# Fitting a helical minibinder to a phage tail protein

This site poses a problem of mixed chemistry. Apolar side chains lie along its strands and loops, close to a run of acidic residues, with an arginine on a separate loop. A binder has to cover the greasy surface without leaving nearby charges stripped of water and unpaired.

The target is a phage tail protein from Aeromonadaceae, possibly a single domain of it: MNVTLNSVLLPDDLVWRDEFEWAPVEQVVTPTLSGALLVEETAKPEGRPLTLSGHCSRAKVQELKVLEAQVARLMTLTLLDGVARTVMWRRPGVVAMPLIEMADPEGGDPYALTLNLTEVTP

The starting design is a minibinder of 92 residues: SREREAARIVREVEERGGDPEEFARLVKEVADEALERFEAALGAVDTRENRDLIAQARFMHKSLLEAAAEGKGAASARLLRYLQGFLEFTLQ

Computed backbone of the complex, before any changes:
Amino acid sequence: MNVTLNSVLLPDDLVWRDEFEWAPVEQVVTPTLSGALLVEETAKPEGRPLTLSGHCSRAKVQELKVLEAQVARLMTLTLLDGVARTVMWRRPGVVAMPLIEMADPEGGDPYALTLNLTEVTP
Amino acid sequence: SREREAARIVREVEERGGDPEEFARLVKEVADEALERFEAALGAVDTRENRDLIAQARFMHKSLLEAAAEGKGAASARLLRYLQGFLEFTLQ
Repeated sequence: MNVTLNSVLLPDDLVWRDEFEWAPVEQVVTPTLSGALLVEETAKPEGRPLTLSGHCSRAKVQELKVLEAQVARLMTLTLLDGVARTVMWRRPGVVAMPLIEMADPEGGDPYALTLNLTEVTP
Repeated sequence: SREREAARIVREVEERGGDPEEFARLVKEVADEALERFEAALGAVDTRENRDLIAQARFMHKSLLEAAAEGKGAASARLLRYLQGFLEFTLQ
């Protein structure tokens, strides 16, 4: 089973750091003078974040940067659960840090990778 | 020590231009042992931080073995130094 963002193959060990930090219902609670609560709720139709972190090669970072450069691009993210999600970048979308520092980097050099995405309604 | 053994292997390859297949085998032997000990040490305490450090070590190890298998002696030597430095610093 492949983890992909559009046609770009991603590492299959990326961790979804904020998988359970989003609530699908927004709630506002207002105390009243009587002591009763006014509770207002509304569904959030989109905007679930996906902050994916892991490691990849320099070549993979470069490939992702090409995709990141596209303006207002809707993309399809497929994780190991097999669910295809429609996403957009939360910019900066591709954050990468070299794990080794070399003046003459190669495509195989290791990087720490973070992908900042948000789920949107197609 | 492991740092000294790794440094010795790197110097030996850089000085001698040794057989690429033998170099890759030696690098793998040293790197595998270092990673195994690192995973055992950090794995004894299961935290998100330790899992992340292990994941980083595993990826650096993978990058090193790939470079060595491709015959990239200079790149392998540098990767081995960085891996050993990372493991050593983390276990302090």

All structures and binding effects described here come from computation, and none from experiment. Each round mutates the working design, meaning the best binder so far, and is judged against it. Mutated positions always belong to the binder, which faces the site mainly with helices 3 and 4.

## Helix 3 and the target's strands

Round 1 puts glycine in place of Ser63, a helix 3 residue that rests against the target's Pro110. Relative to the working design, the mutant is predicted to bind far worse. No reliable bound arrangement emerges. Glycine both removes the side chain and favors helix less, and either effect could be responsible.

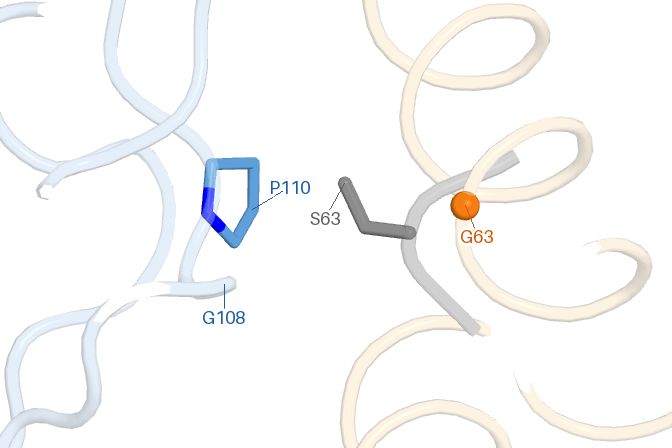
Glycine in place of Ser63 near target Gly108 and Pro110, with the old side chain in gray, the new one in orange and target residues in blue. Here and below, any dashes link polar atoms that lie close in one sampled model; the text counts only contacts that most of the models share.

Round 2 puts histidine in place of Phe59, tyrosine in place of Lys72 and asparagine in place of Tyr82. Phe59 lies on the target's His55, Cys56 and Pro110, and Lys72, in a loop, pairs with target Glu106. Tyr82, on helix 4, touches target Ile100 and hydrogen-bonds to the backbone of Glu101. Carrying all three mutations, the binder is predicted to bind much worse than the working design. Its placement becomes uncertain. Two aromatic contacts and a salt bridge are disturbed together, so the blame cannot be divided.

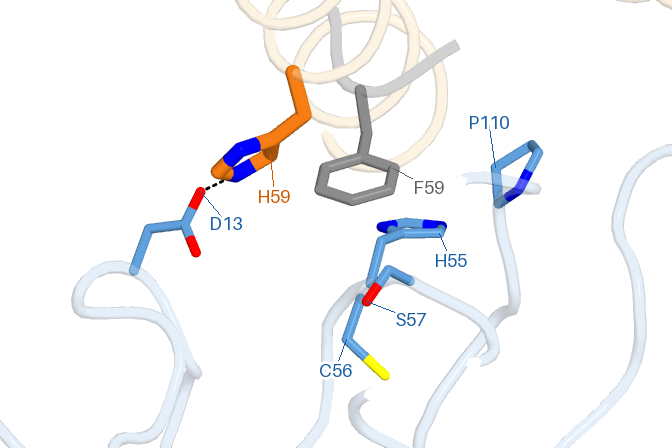
Histidine in place of Phe59, with target His55, Cys56, Ser57 and Pro110.

Round 3 changes helix 3 with glutamine in place of Arg48, which sits near the like charge of target Arg17, and isoleucine in place of Phe59, the ring over His55, Cys56 and Pro110. The predicted result is a severe impairment of binding, again without a dependable complex. Removing a repulsion would ordinarily help, so suspicion falls on exchanging a flat ring for a branched chain, although neither mutation is tested alone.

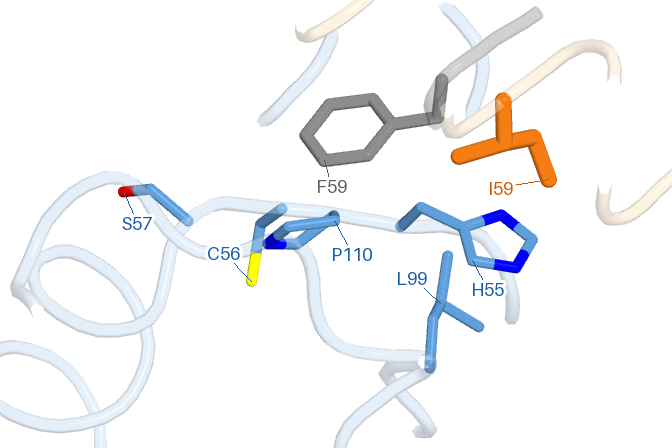
Isoleucine in place of Phe59, with target His55, Cys56, Leu99 and Pro110.

Round 4 puts glutamate in place of Asp52, the helix 3 partner in a salt bridge with target Arg17. Applied to this binder, the mutation is predicted to be detrimental. Glu52 keeps the charge but makes no lasting contact, suggesting that the bridge depends on aspartate's shorter reach. The starting sequence remains the working design.

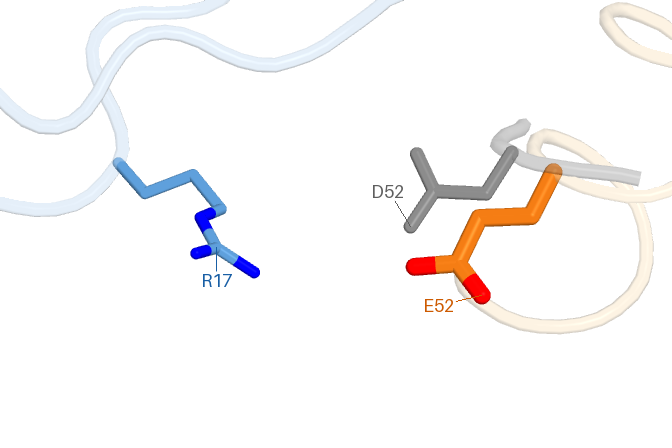
Glutamate in place of Asp52, with target Arg17.

## Helix 4 and the acidic loop

Round 5 puts glutamate in place of Met60, proline in place of Ala75 and phenylalanine in place of Leu79. Met60 touches target Leu99, Ala75 grazes Glu106 from the loop before helix 4, and Leu79 contacts Ile100 and Pro110. Bearing these mutations, the binder is expected to bind more strongly, and it becomes the working design.

Glu60 still touches Leu99, while neither Pro75 nor Phe79 holds a steady contact. The gains lie elsewhere: the binder's Ser63 hydrogen-bonds to the backbone of target Gly108, and its Arg78 settles against Asp104 and bonds to that backbone too. Tyr82 loses its bond to Glu101. The binder may be seated slightly differently, perhaps because proline stiffens the loop, but no single mutation can be credited.

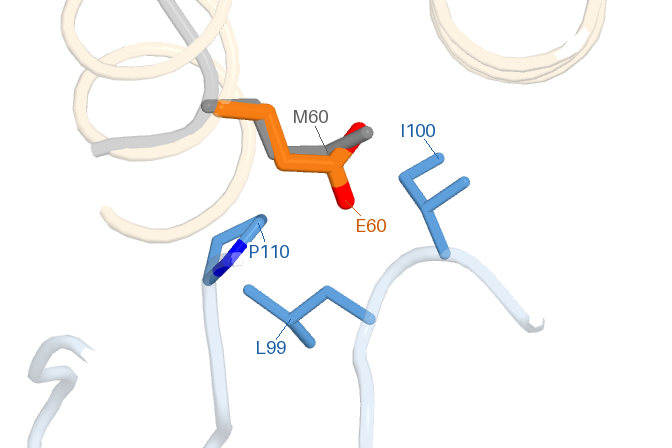
Glutamate in place of Met60, with target Leu99, Ile100 and Pro110.

Round 6 puts isoleucine in place of Arg78 on helix 4. This arginine lies against the target's Met102, Asp104 and Glu106, bonds to the Asp104 backbone, and forms salt bridges with Asp104, Glu106 and Asp109. Compared with the working design, the mutant is computed to bind far worse, and it cannot be placed with confidence. Isoleucine offers neither charge nor a side-chain hydrogen-bond donor, which likely leaves the acidic cluster without its main partner.

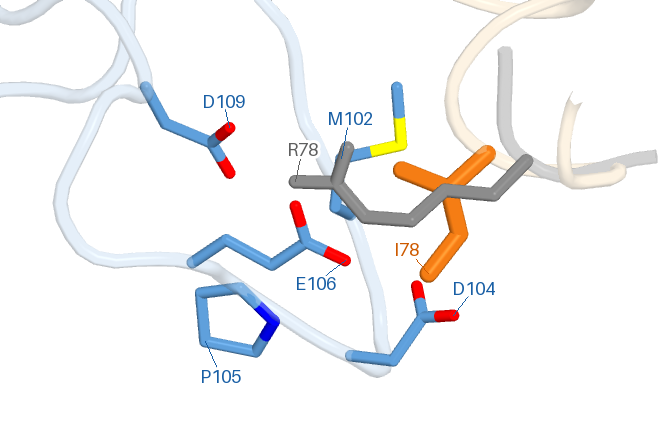
Isoleucine in place of Arg78, overlaid on the earlier design's pose, with target Met102, Asp104, Glu106 and Asp109.

Round 7 restores leucine in place of Phe79, which has no stable contact, and puts arginine in place of Tyr82, now lying on target Ile100, Met102 and Pro110. Carrying this pair, the binder is predicted to bind better and takes over as the working design. Leu79 has no steady contact either, whereas Arg82 keeps the tyrosine's neighbors and adds a salt bridge to Asp109. A long aliphatic stem with a charged tip plausibly suits this border between apolar and acidic surface, though leucine may also contribute.

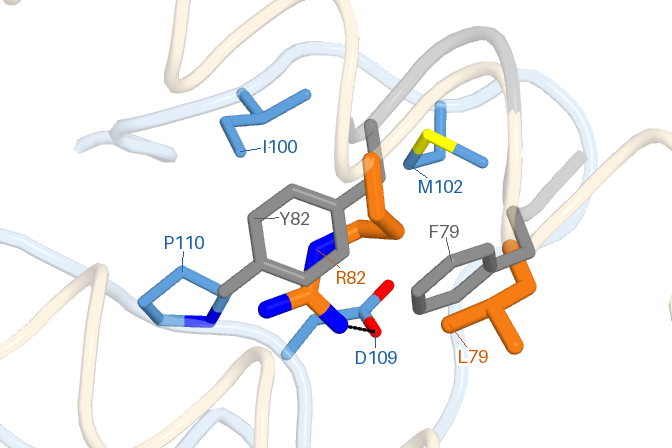
Arginine in place of Tyr82 and leucine in place of Phe79, with target Ile100, Met102, Asp109 and Pro110.

## From Arg17 to Pro110

Round 8 changes the binder with phenylalanine in place of Ser63, which bonds to the backbone of target Gly108 and touches Pro110. What follows is a large predicted loss of binding, with no well-defined complex. The ring cannot replace the hydroxyl and is probably too bulky for so close an approach to the target's backbone.

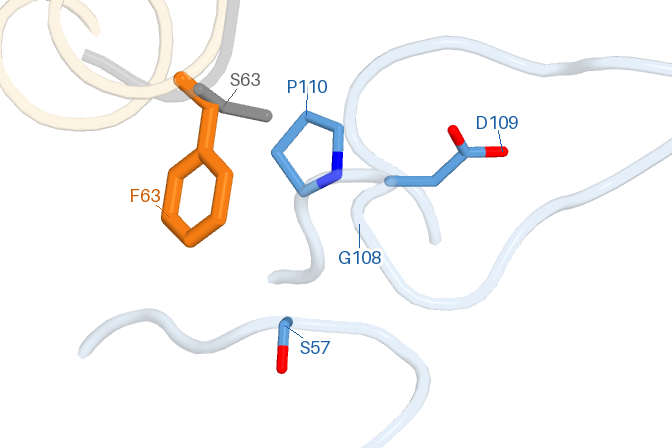
Phenylalanine in place of Ser63, with target Ser57, Gly108, Asp109 and Pro110.

Round 9 puts serine in place of Asp52, the partner of target Arg17, and lysine in place of Arg82, which spans Ile100, Met102 and Pro110 and pairs with Asp109. Together the mutations are predicted to be detrimental to binding. Ser52 gives up the bridge and only brushes target His55. Lys82 keeps Met102 and the Asp109 bridge but loses Ile100 and Pro110, while the binder's Glu60 picks up Ile100. Either mutation could carry the cost, though the lost Arg17 pairing echoes round 4.

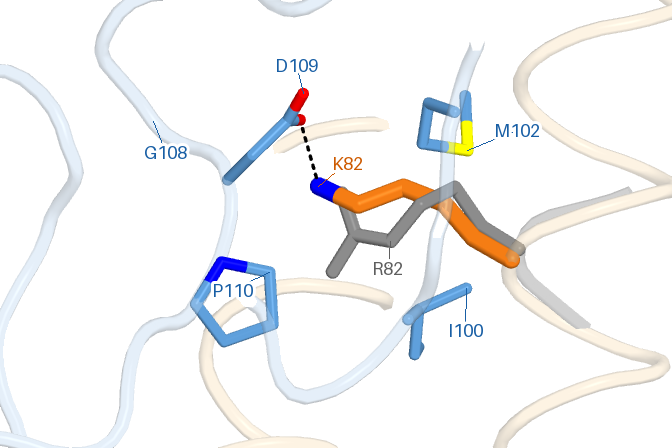
Lysine in place of Arg82, with target Ile100, Met102, Asp109 and Pro110.

Round 10 puts valine in place of Gln56, which rests on target Leu99 from helix 3. Bearing this mutation, the binder is expected to bind much less strongly. Val56 still touches Leu99, and Glu60 reaches Ile100, but Asp52 parts from Arg17 and Arg82 from Pro110. A short, β-branched residue may shift how the helix lies, so greater hydrophobicity beside a leucine is no assured gain.

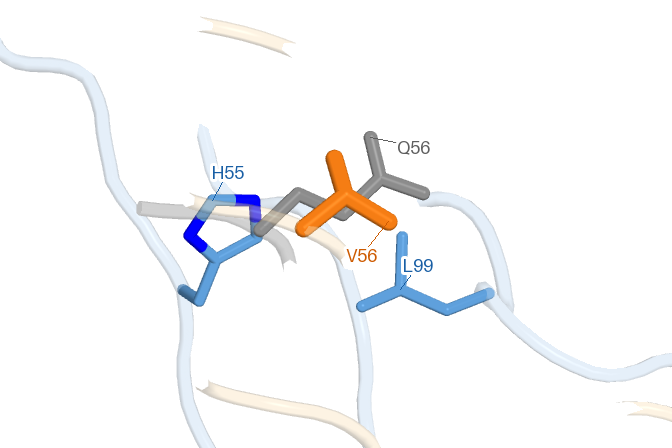
Valine in place of Gln56, with target His55 and Leu99.

Round 11 again puts glycine in place of Ser63, this time in a design where the serine bonds to target Gly108 as well as touching Pro110. Relative to the working design, its modelled binding is far worse. Gly63 holds no contact, and the interface rearranges: Glu60 moves from Leu99 to Ile100 and Pro110, Arg82 leaves those same residues, and the binder's Arg81 pairs with target Asp104. With glycine and phenylalanine both faring poorly, position 63 appears to need a small side chain that fills the space exactly.

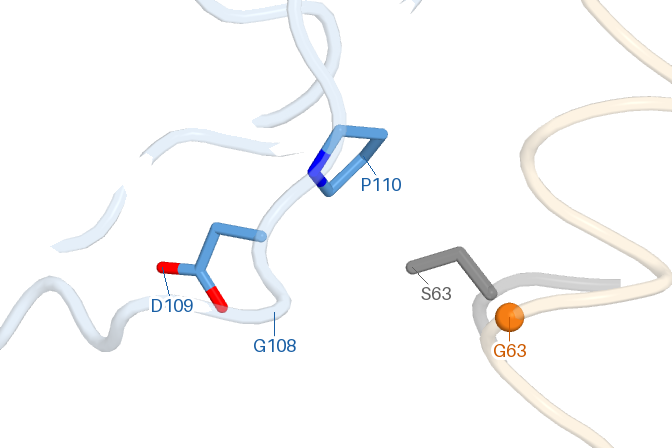
Glycine in place of Ser63, with target Gly108, Asp109 and Pro110.

## Around Met102

Round 12 puts tyrosine in place of Arg81, a helix 4 residue touching target Met102. Carrying it, the binder is predicted to bind about like the working design, which keeps its arginine. Tyr81 covers both Ile100 and Met102, but Arg78 lies less closely on Asp104 and Arg82 loses Pro110. The gain and losses may cancel, and charge seems dispensable here.

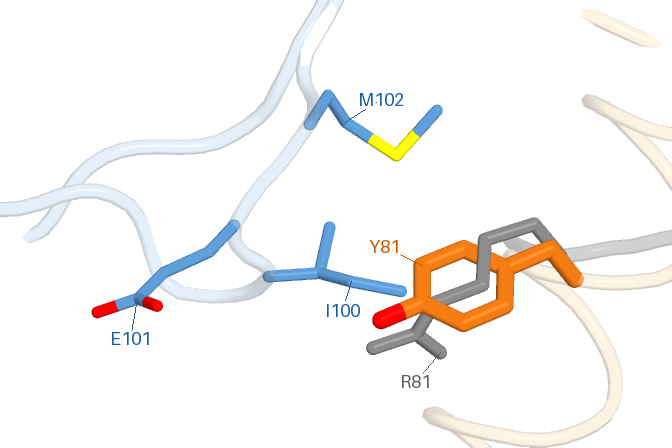
Tyrosine in place of Arg81, with target Ile100, Glu101 and Met102.

Round 13 changes the same Met102 contact with serine in place of Arg81. The predicted consequence is impaired binding. Ser81 still touches Met102, so the contacts alone do not explain this. Since tyrosine is tolerated, side-chain size may be what counts.

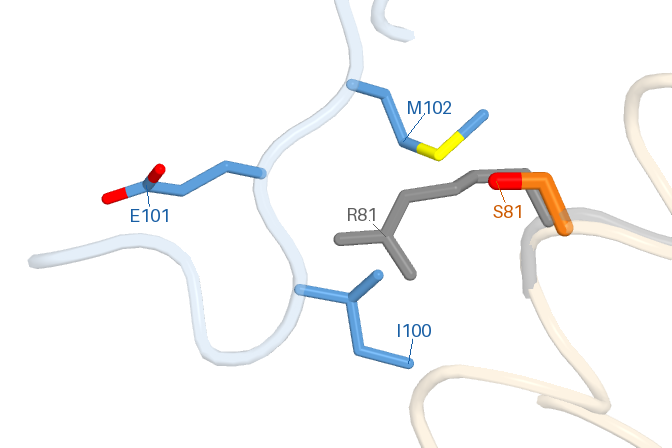
Serine in place of Arg81, with target Ile100, Glu101 and Met102.

Round 14 puts glycine in place of both Gln56 and Arg78, and phenylalanine in place of Arg82. These residues respectively touch target Leu99, engage Met102 and the acidic cluster, and link the Ile100, Met102 and Pro110 surface to Asp109. The combination is predicted to be strongly detrimental, and it yields no trustworthy placement. Losing Arg78 could suffice, judging by round 6, but the other mutations are not separated from it.

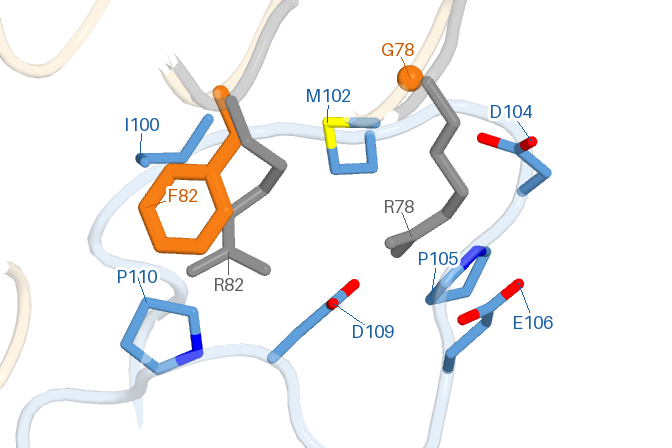
Glycine in place of Arg78 and phenylalanine in place of Arg82, overlaid on the earlier design's pose, with target Met102, Asp104, Glu106 and Asp109.

## The surface around His55 and Leu99

Round 15 puts asparagine in place of Phe59, which covers target His55, Cys56 and Pro110. Bearing this mutation, the binder is expected to bind far less strongly. Asn59 retains only His55. Ser63 loses its Gly108 bond and Arg82 loses Ile100 and the Asp109 bridge, while new contacts from Glu60 to Ile100 and from the binder's Phe89 to Leu99 evidently do not compensate. Consistent with rounds 2 and 3, a broad apolar ring seems to hold the surrounding interface in register.

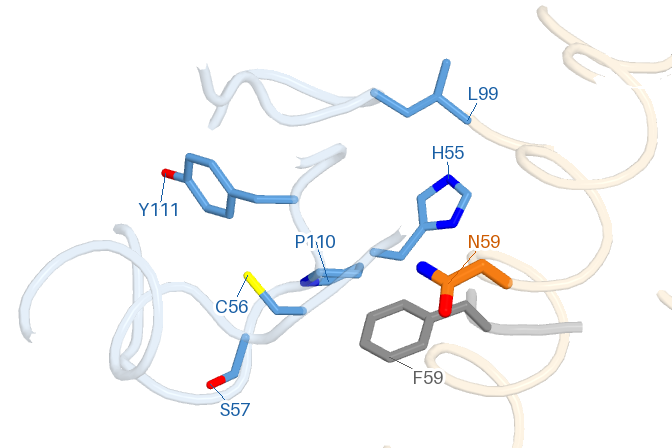
Asparagine in place of Phe59, with target His55, Cys56, Ser57 and Pro110.

Round 16 restores methionine in place of Glu60, which touches target Leu99 from helix 3. Relative to the working design, this mutant is predicted to bind better, and it is kept. Met60 lies across both Leu99 and Ile100, although Arg82 lets go of Ile100. An uncharged, flexible chain likely suits these residues better than a carboxylate that is costly to desolvate. Round 5 may therefore have improved in spite of its glutamate.

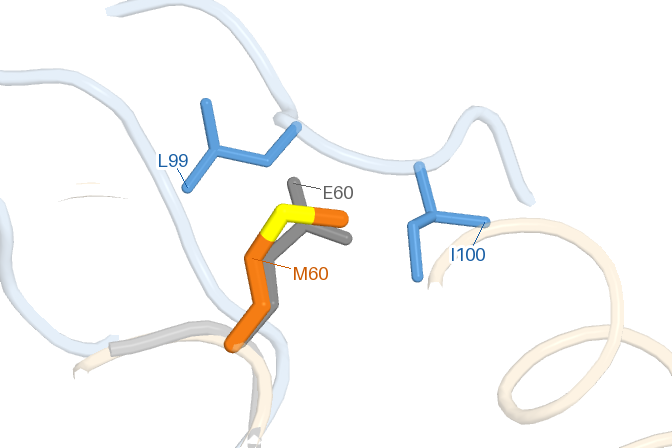
Methionine in place of Glu60, with target Leu99 and Ile100.

## The whole interface

The best design overall is the one from round 16: SREREAARIVREVEERGGDPEEFARLVKEVADEALERFEAALGAVDTRENRDLIAQARFMHKSLLEAAAEGKGAPSARLLRRLQGFLEFTLQ

It is predicted to bind far better than the start, with a confidently modelled interface. Because positions 60 and 79 have reverted, it differs from the start only by proline in place of Ala75 and arginine in place of Tyr82.

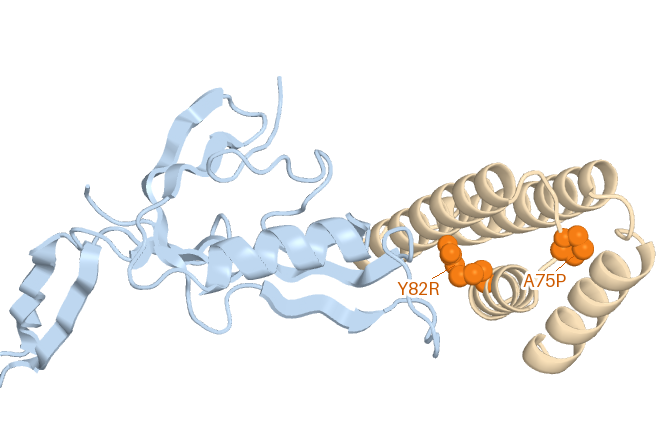
The whole final complex, with the target in pale blue, the binder in pale orange and the side chains that differ from the start as orange spheres.

## What this target wants from a binder

On helix 3, the predictions favor phenylalanine at 59 over the target's His55, Cys56 and Pro110, and a small serine at 63 against Gly108 and Pro110. They also favor methionine at 60 over Leu99 and Ile100, glutamine at 56 beside His55 and Leu99, and aspartate at 52 to meet Arg17. The binder's Arg48 remains near that like charge, and the effect of changing it alone is unknown.

On helix 4, they favor arginine at 78 for the target's Asp104, Glu106 and Asp109, a second arginine at 82 reaching past Met102 to Asp109, and a large side chain at 81 against Met102. Proline at 75 accompanies these gains, though it is never tested alone.

The predictions argue against shrinking Phe59 or making it polar, against glycine or bulk at 63, and against valine at 56, a longer acid at 52, a charge like glutamate's at 60 or a small residue at 81. They argue just as clearly against leaving the target's acidic loop without Arg78.